# Refining an antibody against a DUF1871 protein

The surface covered by this antibody Fv was mostly helical, with exposed phenylalanines among charged residues and loops at its margins. It belonged to a DUF1871 domain-containing protein from Bacillales.

Target sequence: MEGSKMLNEKLREVINKWDPLGLGPGAYEVEVVDIIQAVHEIDDLKYLAKRIQFIYEFSFEESIPLPECQKVARRMLLLKETSPYAV

Starting Fv: VH: QVQLVQSGAEVKKPGSSVKVSCKASGYTFKSYFIHWVRQAPGQGLEWMGIISPKSGYGYYNQRFKGRVTITADESTSTAYMELSSLRSEDTAVYYCARQGSRRLSLDYWGQGTLVTVSS VL: DIVMTQTPLSLSVTPGQPASISCRSSQSLLYSNGDTYLHWYLQKPGQSPQLLIYKVSNRFSGVPDRFSGSGSGTDFTLKISRVEAEDVGVYYCMQGYSLLYTFGQGTKLEIK

Predicted starting complex, target first:
């Protein structure tokens, strides 16, 4: 519970720093929640990357290139795998 | 003129599957999300899921526990919703609806498809 | 899930009189771009739902100006200034804020 909260805070930081559309801090609050949920549900890199791409397509009608989504997905999956709460 | 035309009513037995079609016309099919919404007799509206015709990616309401699949065929401008392992409580009118640009809302709806599940 | 709660669930109105329907969301629907993703639909008897109001207060094409929407954050209102016989049906609010769209329970409008 507390370890999951710490993981979520780290994931939020990664997503906000990524800023794939150049919109600045605070522009992605809905997407952050959706992506964090996706990271907890999906272990496969390609499936997670496609979900991330879809989330931004839905919110902004913009298609972020899949390789960019894969890079951020890989970073987040690594955080999940190395979390003290990952049992 | 935007139009969504759905396939006809169906009567199904419990445990079977149904696939409802939604043919779009009057706009660039690939550019707009399609949603599916159902309504049991005398009840309110229940969101089932969404498809991006551009990417083919579908996202579903977890209430259906993997029983729903939504797809799109760009070559025929047609979206499909398939619901498996049918139960009597799945008896409903099933609607497709287009999401307007800039998340305007579900601006155009199909006429609805009645699916009756009875033994 | 974002829960949408409508009041009243049923409304009986004399023609020519105003009607008001309330919708509350379990969280703010205000997005960082300044838009609020709250929408209103009318389902007339035997018909598909039709969009009335999008993003709180914007009338969809062809919707009469007797329909108006207002509110902010979590509290929203649909008003009909003078109810007409053609307004009979069930009114739904819906949130389009997050991927999992949710509807209010519906408000049935009848003519006295």
């Amino acid at each position: 519970m507390e370890g999951s909260k710490m993981l979520n805070e780290k994931l939020r930081e990664v997503i906000n720093k990524w800023d794939p559309l150049g919109l600045g801090p605070g522009a992605y609050e809905v997407e952050v929640v959706d992506i964090i949920q996706a990271v907890h549900e999906i272990d496969d890199l390609k499936y997670l990357a496609k979900r991330i791409q879809f989330i931004y397509e839905f919110s902004f009608e913009e298609s972020i290139p899949l390789p960019e989504c894969q890079k951020v997905a890989r970073r987040m999956l690594l955080l999940k795998e190395t979390s003290p709460y990952a049992v | 003129q935007v139009q969504l035309v759905q396939s006809g009513a169906e009567v199904k037995k419990p445990g079977s599957s149904v696939k409802v079609s939604c043919k779009a016309s009057g706009y660039t099919f690939k550019s707009y999300f399609i949603h599916w919404v159902r309504q049991a007799p005398g009840q309110g509206l229940e969101w089932m899921g969404i498809i991006s015709p551009k990417s083919g990616y579908g996202y579903y309401n977890q209430r259906f526990k993997g029983r729903v699949t939504i797809t799109a065929d760009e070559s025929t401008s047609t979206a499909y919703m398939e619901l498996s392992s049918l139960r009597s409580e799945d008896t409903a009118v099933y609607y497709c609806a287009r999401q307007g640009s800039r998340r305007l809302s579900l601006d155009y709806w199909g006429q609805g498809t009645l699916v009756t599940v009875s033994s | 899930d974002i829960v949408m709660t409508q009041t009243p669930l049923s409304l009986s109105v004399t023609p020519g009189q105003p009607a008001s329907i309330s919708c509350r969301s379990s969280q703010s629907l205000l997005y960082s771009n300044g838009d609020t993703y709250l929408h209103w639909y009318l389902q007339k008897p035997g018909q598909s739902p039709q969009l009335l109001i999008y993003k709180v207060s914007n009338r969809f094409s062809g919707v009469p100006d007797r329909f108006s929407g207002s509110g902010s954050g979590t509290d929203f209102t649909l008003k009909i200034s003078r109810v007409e016989a053609e307004d009979v049906g069930v009114y739904y609010c819906m949130q389009g804020y997050s991927l999992l769209y949710t509807f209010g329970q519906g408000t049935k409008l009848e003519i006295k």

All structures and outcomes were computed rather than measured, with each effect judged by comparing predicted interfaces. HC and LC mark the antibody's heavy and light chains, each numbered sequentially, and residues without either label belong to the target. Each variant was built on the best design so far, the incumbent, and compared with it.

## The heavy-chain CDR3 loop

Changing R to G at HC position 102 raised predicted affinity. Both residues hydrogen-bonded to target E61 through the backbone, so that bond needed no arginine side chain. Elsewhere, HC S52 lost its packing against F54. These contacts did not explain the gain, though glycine may have let the loop settle more comfortably. This variant became the incumbent.

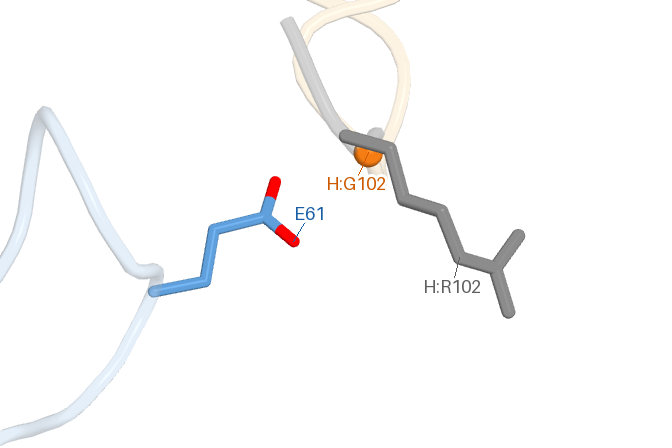
R to G at HC position 102, with the old side chain in gray, the new residue in orange and target E61 in blue. Each close-up shows one of several predicted models, with close polar atoms joined by dashes; only those that persist from model to model count as bonds in the text.

With R to P at HC position 103, predicted binding was far weaker. The arginine had rested against F58 and S59, whereas the variant could not be placed reliably on the target. Proline removes a long side chain and restricts the backbone, and either effect could have unsettled the loop.

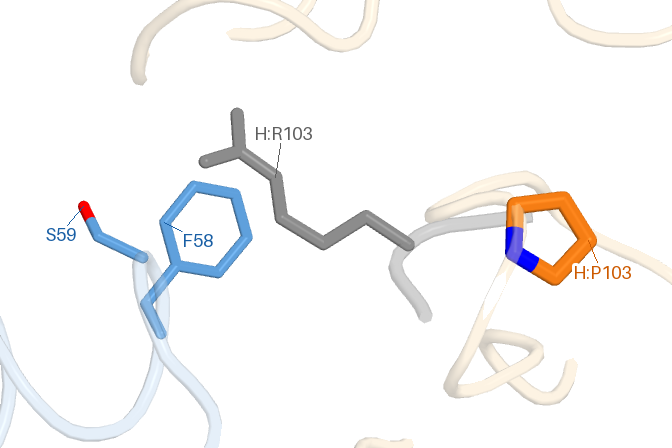
R to P at HC position 103, overlaid on the earlier design's pose beside target F58 and S59.

## The central helix and its margins

A variant combining F to N at HC position 33, S to L at HC position 55 and Y to H at LC position 31 underperformed in silico. In CDR1, HC F33 had lain against F54, E57 and F58, while asparagine offered a hydrogen bond to E57 instead. HC L55 reached Q53, F54 and E57, where serine had only grazed E57. LC H31 preserved the tyrosine's contact with V30 and hydrogen bond to E31. Among other shifts, HC K54 gained a bond to S63 and HC S52 lost its bond to E57.

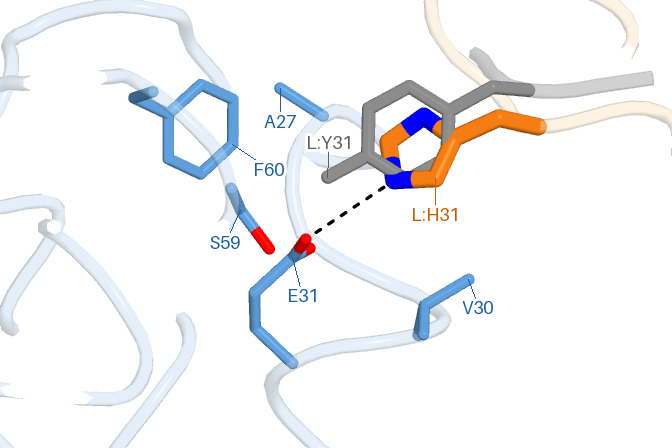
Y to H at LC position 31, with target residues including V30, E31 and F60.

On its own, F to N at HC position 33 made predicted affinity fall sharply. The small polar side chain only brushed F58, and new packing by HC S52 and HC Q99 did not make up for the missing ring. The milder loss in the preceding variant suggested that its other substitutions had partly compensated.

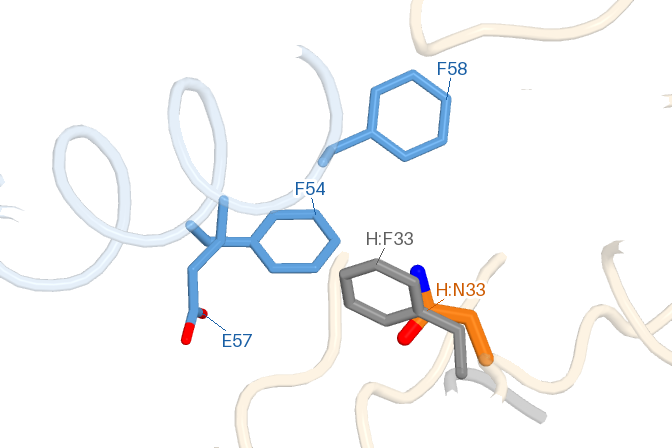
F to N at HC position 33, facing target F54, E57 and F58.

The modelled interface deteriorated greatly with Y to Q at HC position 57, in CDR2. Tyrosine had spanned K50, R51 and F54. Glutamine kept K50 and F54 and hydrogen-bonded to Q53, but lost R51. A broad ring probably suited the long hydrocarbon stems of lysine and arginine better than a flexible amide did.

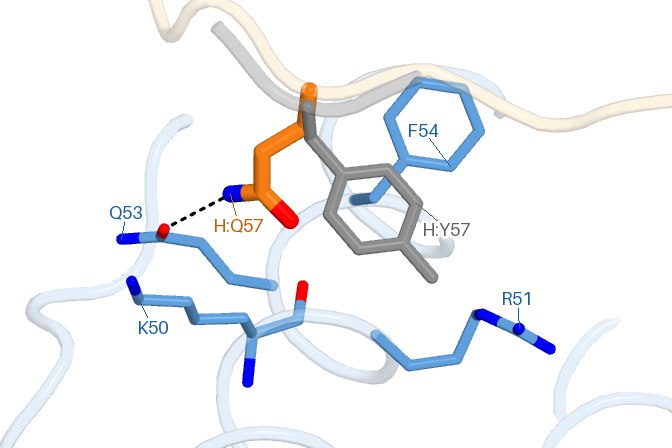
Y to Q at HC position 57, among target K50, R51, Q53 and F54.

S to V at LC position 32 left predicted binding about the same. Valine still touched A27 but could not reproduce serine's hydrogen bond to its backbone, suggesting that this peripheral bond contributed little overall. The substitution was not carried forward.

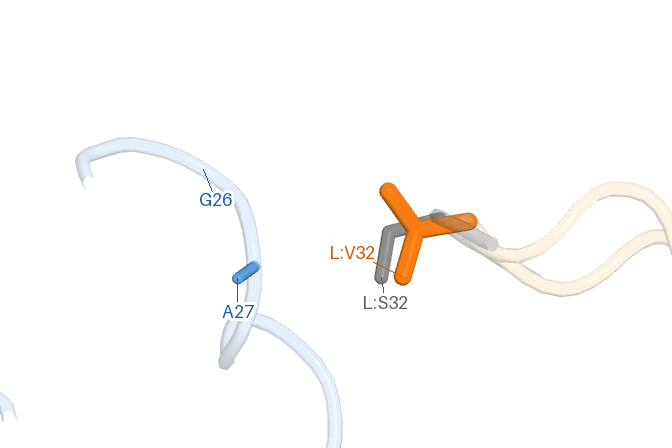
S to V at LC position 32, next to target G26 and A27.

## The heavy-chain loops along the helix

Together, K to V at HC position 54, Y to D at HC position 57 and R to I at HC position 103 were predicted to be severely damaging. The lysine had only skimmed E57 and S63, but the tyrosine had covered K50, R51 and F54, and the arginine F58 and S59. No dependable binding arrangement emerged, so the loss could not be traced to one substitution.

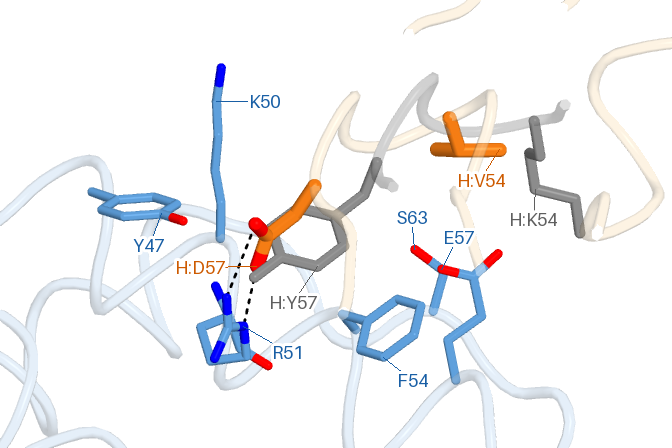
Y to D at HC position 57 and K to V at HC position 54, with target residues including K50, R51, F54 and E57.

Predicted affinity dropped steeply after G to D at HC position 100. Neither residue made more than glancing contact with E61. Nearby, HC S101 gained a hydrogen bond to E61 and HC Q99 met F58, but HC R103 lost its hold on F58 and S59. Aspartate may have reshaped the loop, and its charge may have been unwelcome near a glutamate.

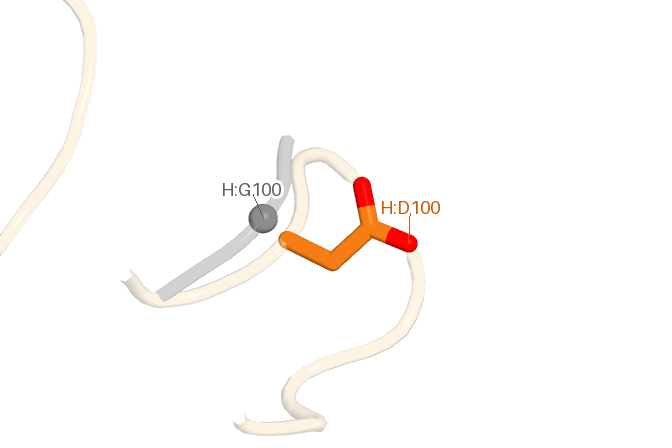
G to D at HC position 100, with no target residue near enough to be drawn.

F to A at HC position 33 gave much weaker predicted binding. Alanine made no lasting contact with the target, abandoning the ring's packing against F54, E57 and F58. Although HC S52 picked up F54 and HC Y57 reached Y47, a methyl group seemed too small for this site.

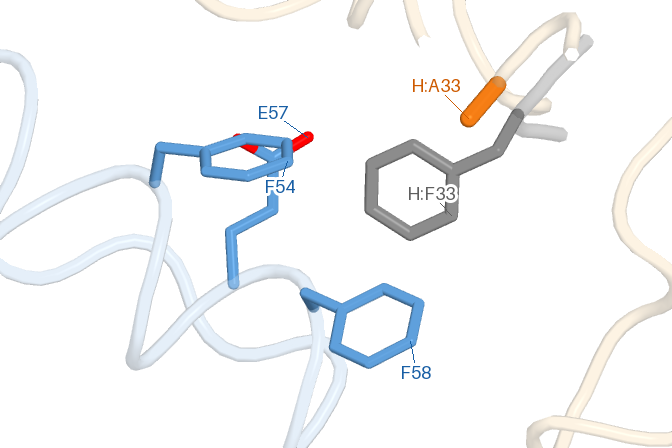
F to A at HC position 33, opposite target F54, E57 and F58.

Combining Y to F at HC position 57, R to Y at HC position 103 and Y to L at LC position 31 made the modelled interface far worse. The original residues had engaged both the central helix and the V30 and E31 patch. Leucine cannot supply tyrosine's hydrogen bond to E31, but the variant's placement was too uncertain to show which change mattered.

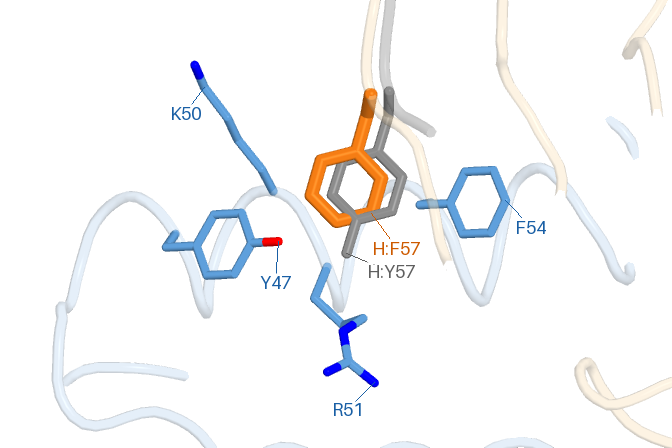
Y to F at HC position 57, near target Y47, K50, R51 and F54.

## Around target F54 and F58

The variant with F to I at HC position 33 underperformed by a wide margin in silico. Isoleucine retained F54 and F58 but lost E57, and HC I50 parted from F58. Hydrophobicity alone appeared insufficient, perhaps because a branched side chain could not copy the fit of a flat ring.

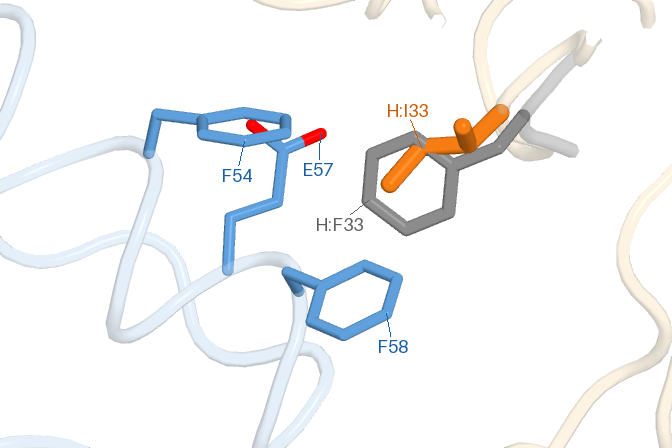
F to I at HC position 33, alongside target F54, E57 and F58.

Y to F at LC position 101 was predicted to be tolerated, with no clear gain or loss. Either ring leaned against F58, implying that the hydroxyl was dispensable. The incumbent kept its tyrosine.

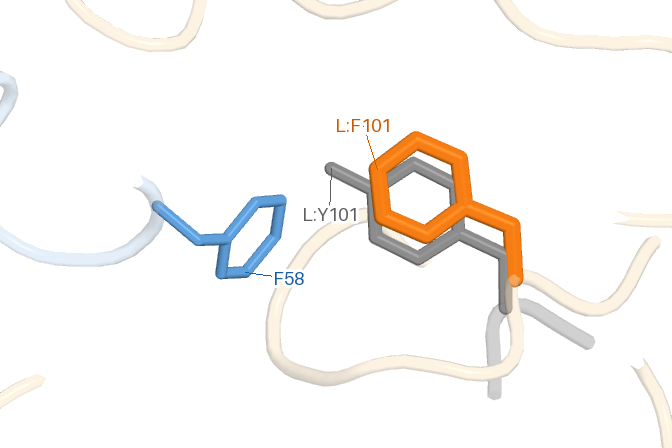
Y to F at LC position 101, beside target F58.

For Y to V at HC position 57, predicted affinity fell a long way. Valine still met K50 and F54 but, like glutamine, gave up R51. That polar and nonpolar replacements shared this loss suggested that the ring's reach mattered.

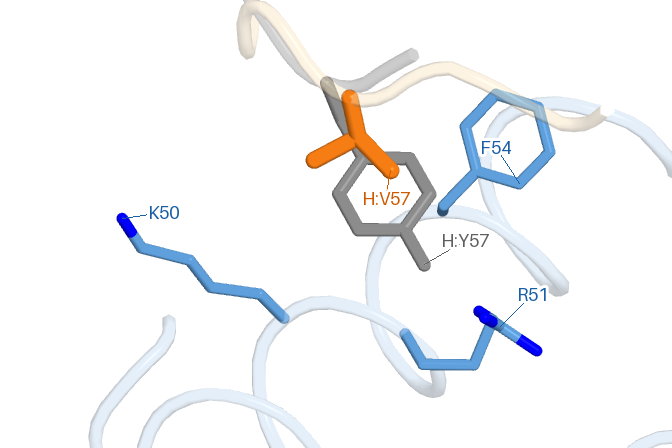
Y to V at HC position 57, with target K50, R51 and F54.

Predicted binding weakened when F to L at HC position 33 accompanied Y to F at HC position 57 and R to S at HC position 103. HC L33 retained F54, E57 and F58, and HC F57 kept the tyrosine's partners while adding Y47. HC S103, however, lost the arginine's contacts with F58 and S59. HC I50 also left F58, although HC Y59 gained a bond to R51. Losing the arginine was a plausible cause, but its effect was not isolated.

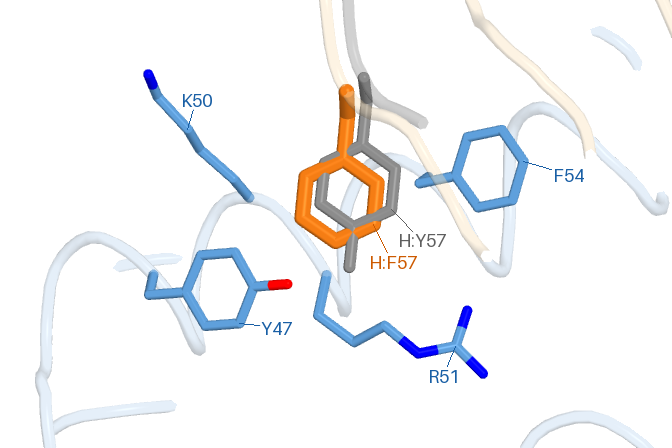
Y to F at HC position 57, shown with target Y47, K50, R51 and F54.

## Heavy-chain CDR2 and light-chain CDR3

A variant combining G to D at HC position 56, L to I at LC position 99 and Y to H at LC position 101 outperformed the incumbent in silico. Where glycine had made no consistent contact, HC D56 lightly touched K50, possibly benefiting from its opposite charge. Neighbouring HC S55 gained a hydrogen bond to E57 and, through its backbone, another to K50. LC I99 added I55 to the leucine's contacts with F54 and F58, while LC H101 stayed against F58. No substitution could be credited alone, and all three passed into the new incumbent.

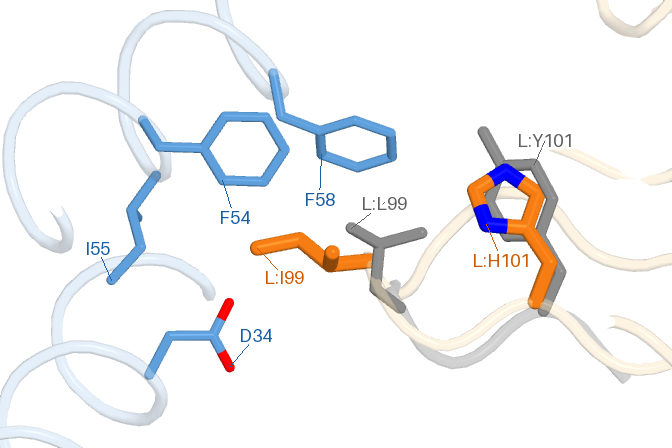
L to I at LC position 99 and Y to H at LC position 101, with target D34, F54, I55 and F58.

Predicted affinity held roughly level with S to L at HC position 55, Y to L at LC position 97 and S to T at LC position 98. HC L55 kept the backbone bond to K50 and exchanged serine's bond to E57 for packing against Q53, F54 and E57, perhaps an even trade. LC L97 still met V30, and LC T98 stayed at the fringe of F58. The incumbent was retained.

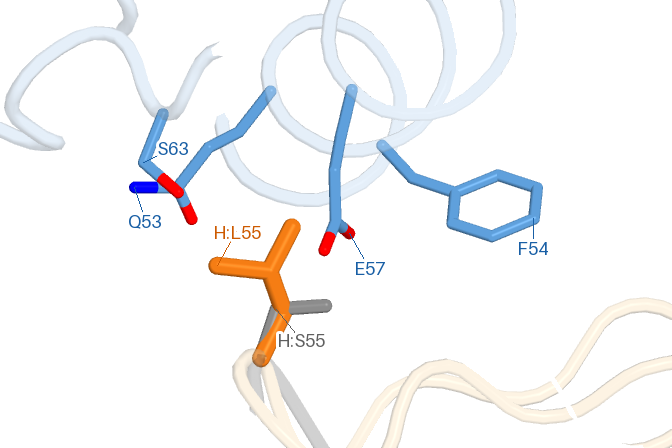
S to L at HC position 55, with target Q53, F54, E57 and S63.

## The interface as a whole

The best design carried R to G at HC position 102, G to D at HC position 56, L to I at LC position 99 and Y to H at LC position 101. Its predicted binding was far stronger than that of the starting Fv, and its interface was modelled with confidence.

Final Fv: VH: QVQLVQSGAEVKKPGSSVKVSCKASGYTFKSYFIHWVRQAPGQGLEWMGIISPKSDYGYYNQRFKGRVTITADESTSTAYMELSSLRSEDTAVYYCARQGSGRLSLDYWGQGTLVTVSS VL: DIVMTQTPLSLSVTPGQPASISCRSSQSLLYSNGDTYLHWYLQKPGQSPQLLIYKVSNRFSGVPDRFSGSGSGTDFTLKISRVEAEDVGVYYCMQGYSILHTFGQGTKLEIK

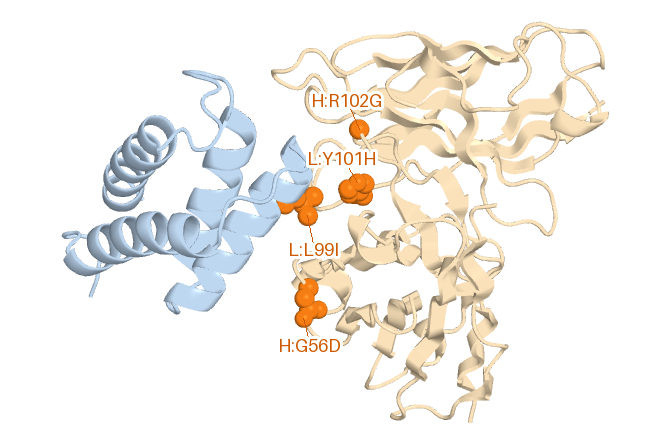
The final complex, with the target in pale blue, the antibody in pale orange and the changed side chains as orange spheres.

The predictions favored a binder that surrounded target F54 and F58 with aromatic and aliphatic side chains. The clearest needs were a phenylalanine at HC position 33 and a ring reaching K50, R51 and F54 at HC position 57. HC I50, HC Y59, LC I99 and a ring at LC position 101 completed that cover, while LC Y31 engaged V30 and E31.

In the heavy-chain CDR3, the predictions favored glycine at HC positions 100 and 102, with HC R103 lying against F58 and S59. An acidic residue near K50 belonged to the best combination, and there appeared to be latitude at HC position 55 and LC positions 32, 97 and 98. The changes to avoid were small, polar or beta-branched replacements for the rings at HC positions 33 and 57, aspartate at HC position 100 and proline at HC position 103.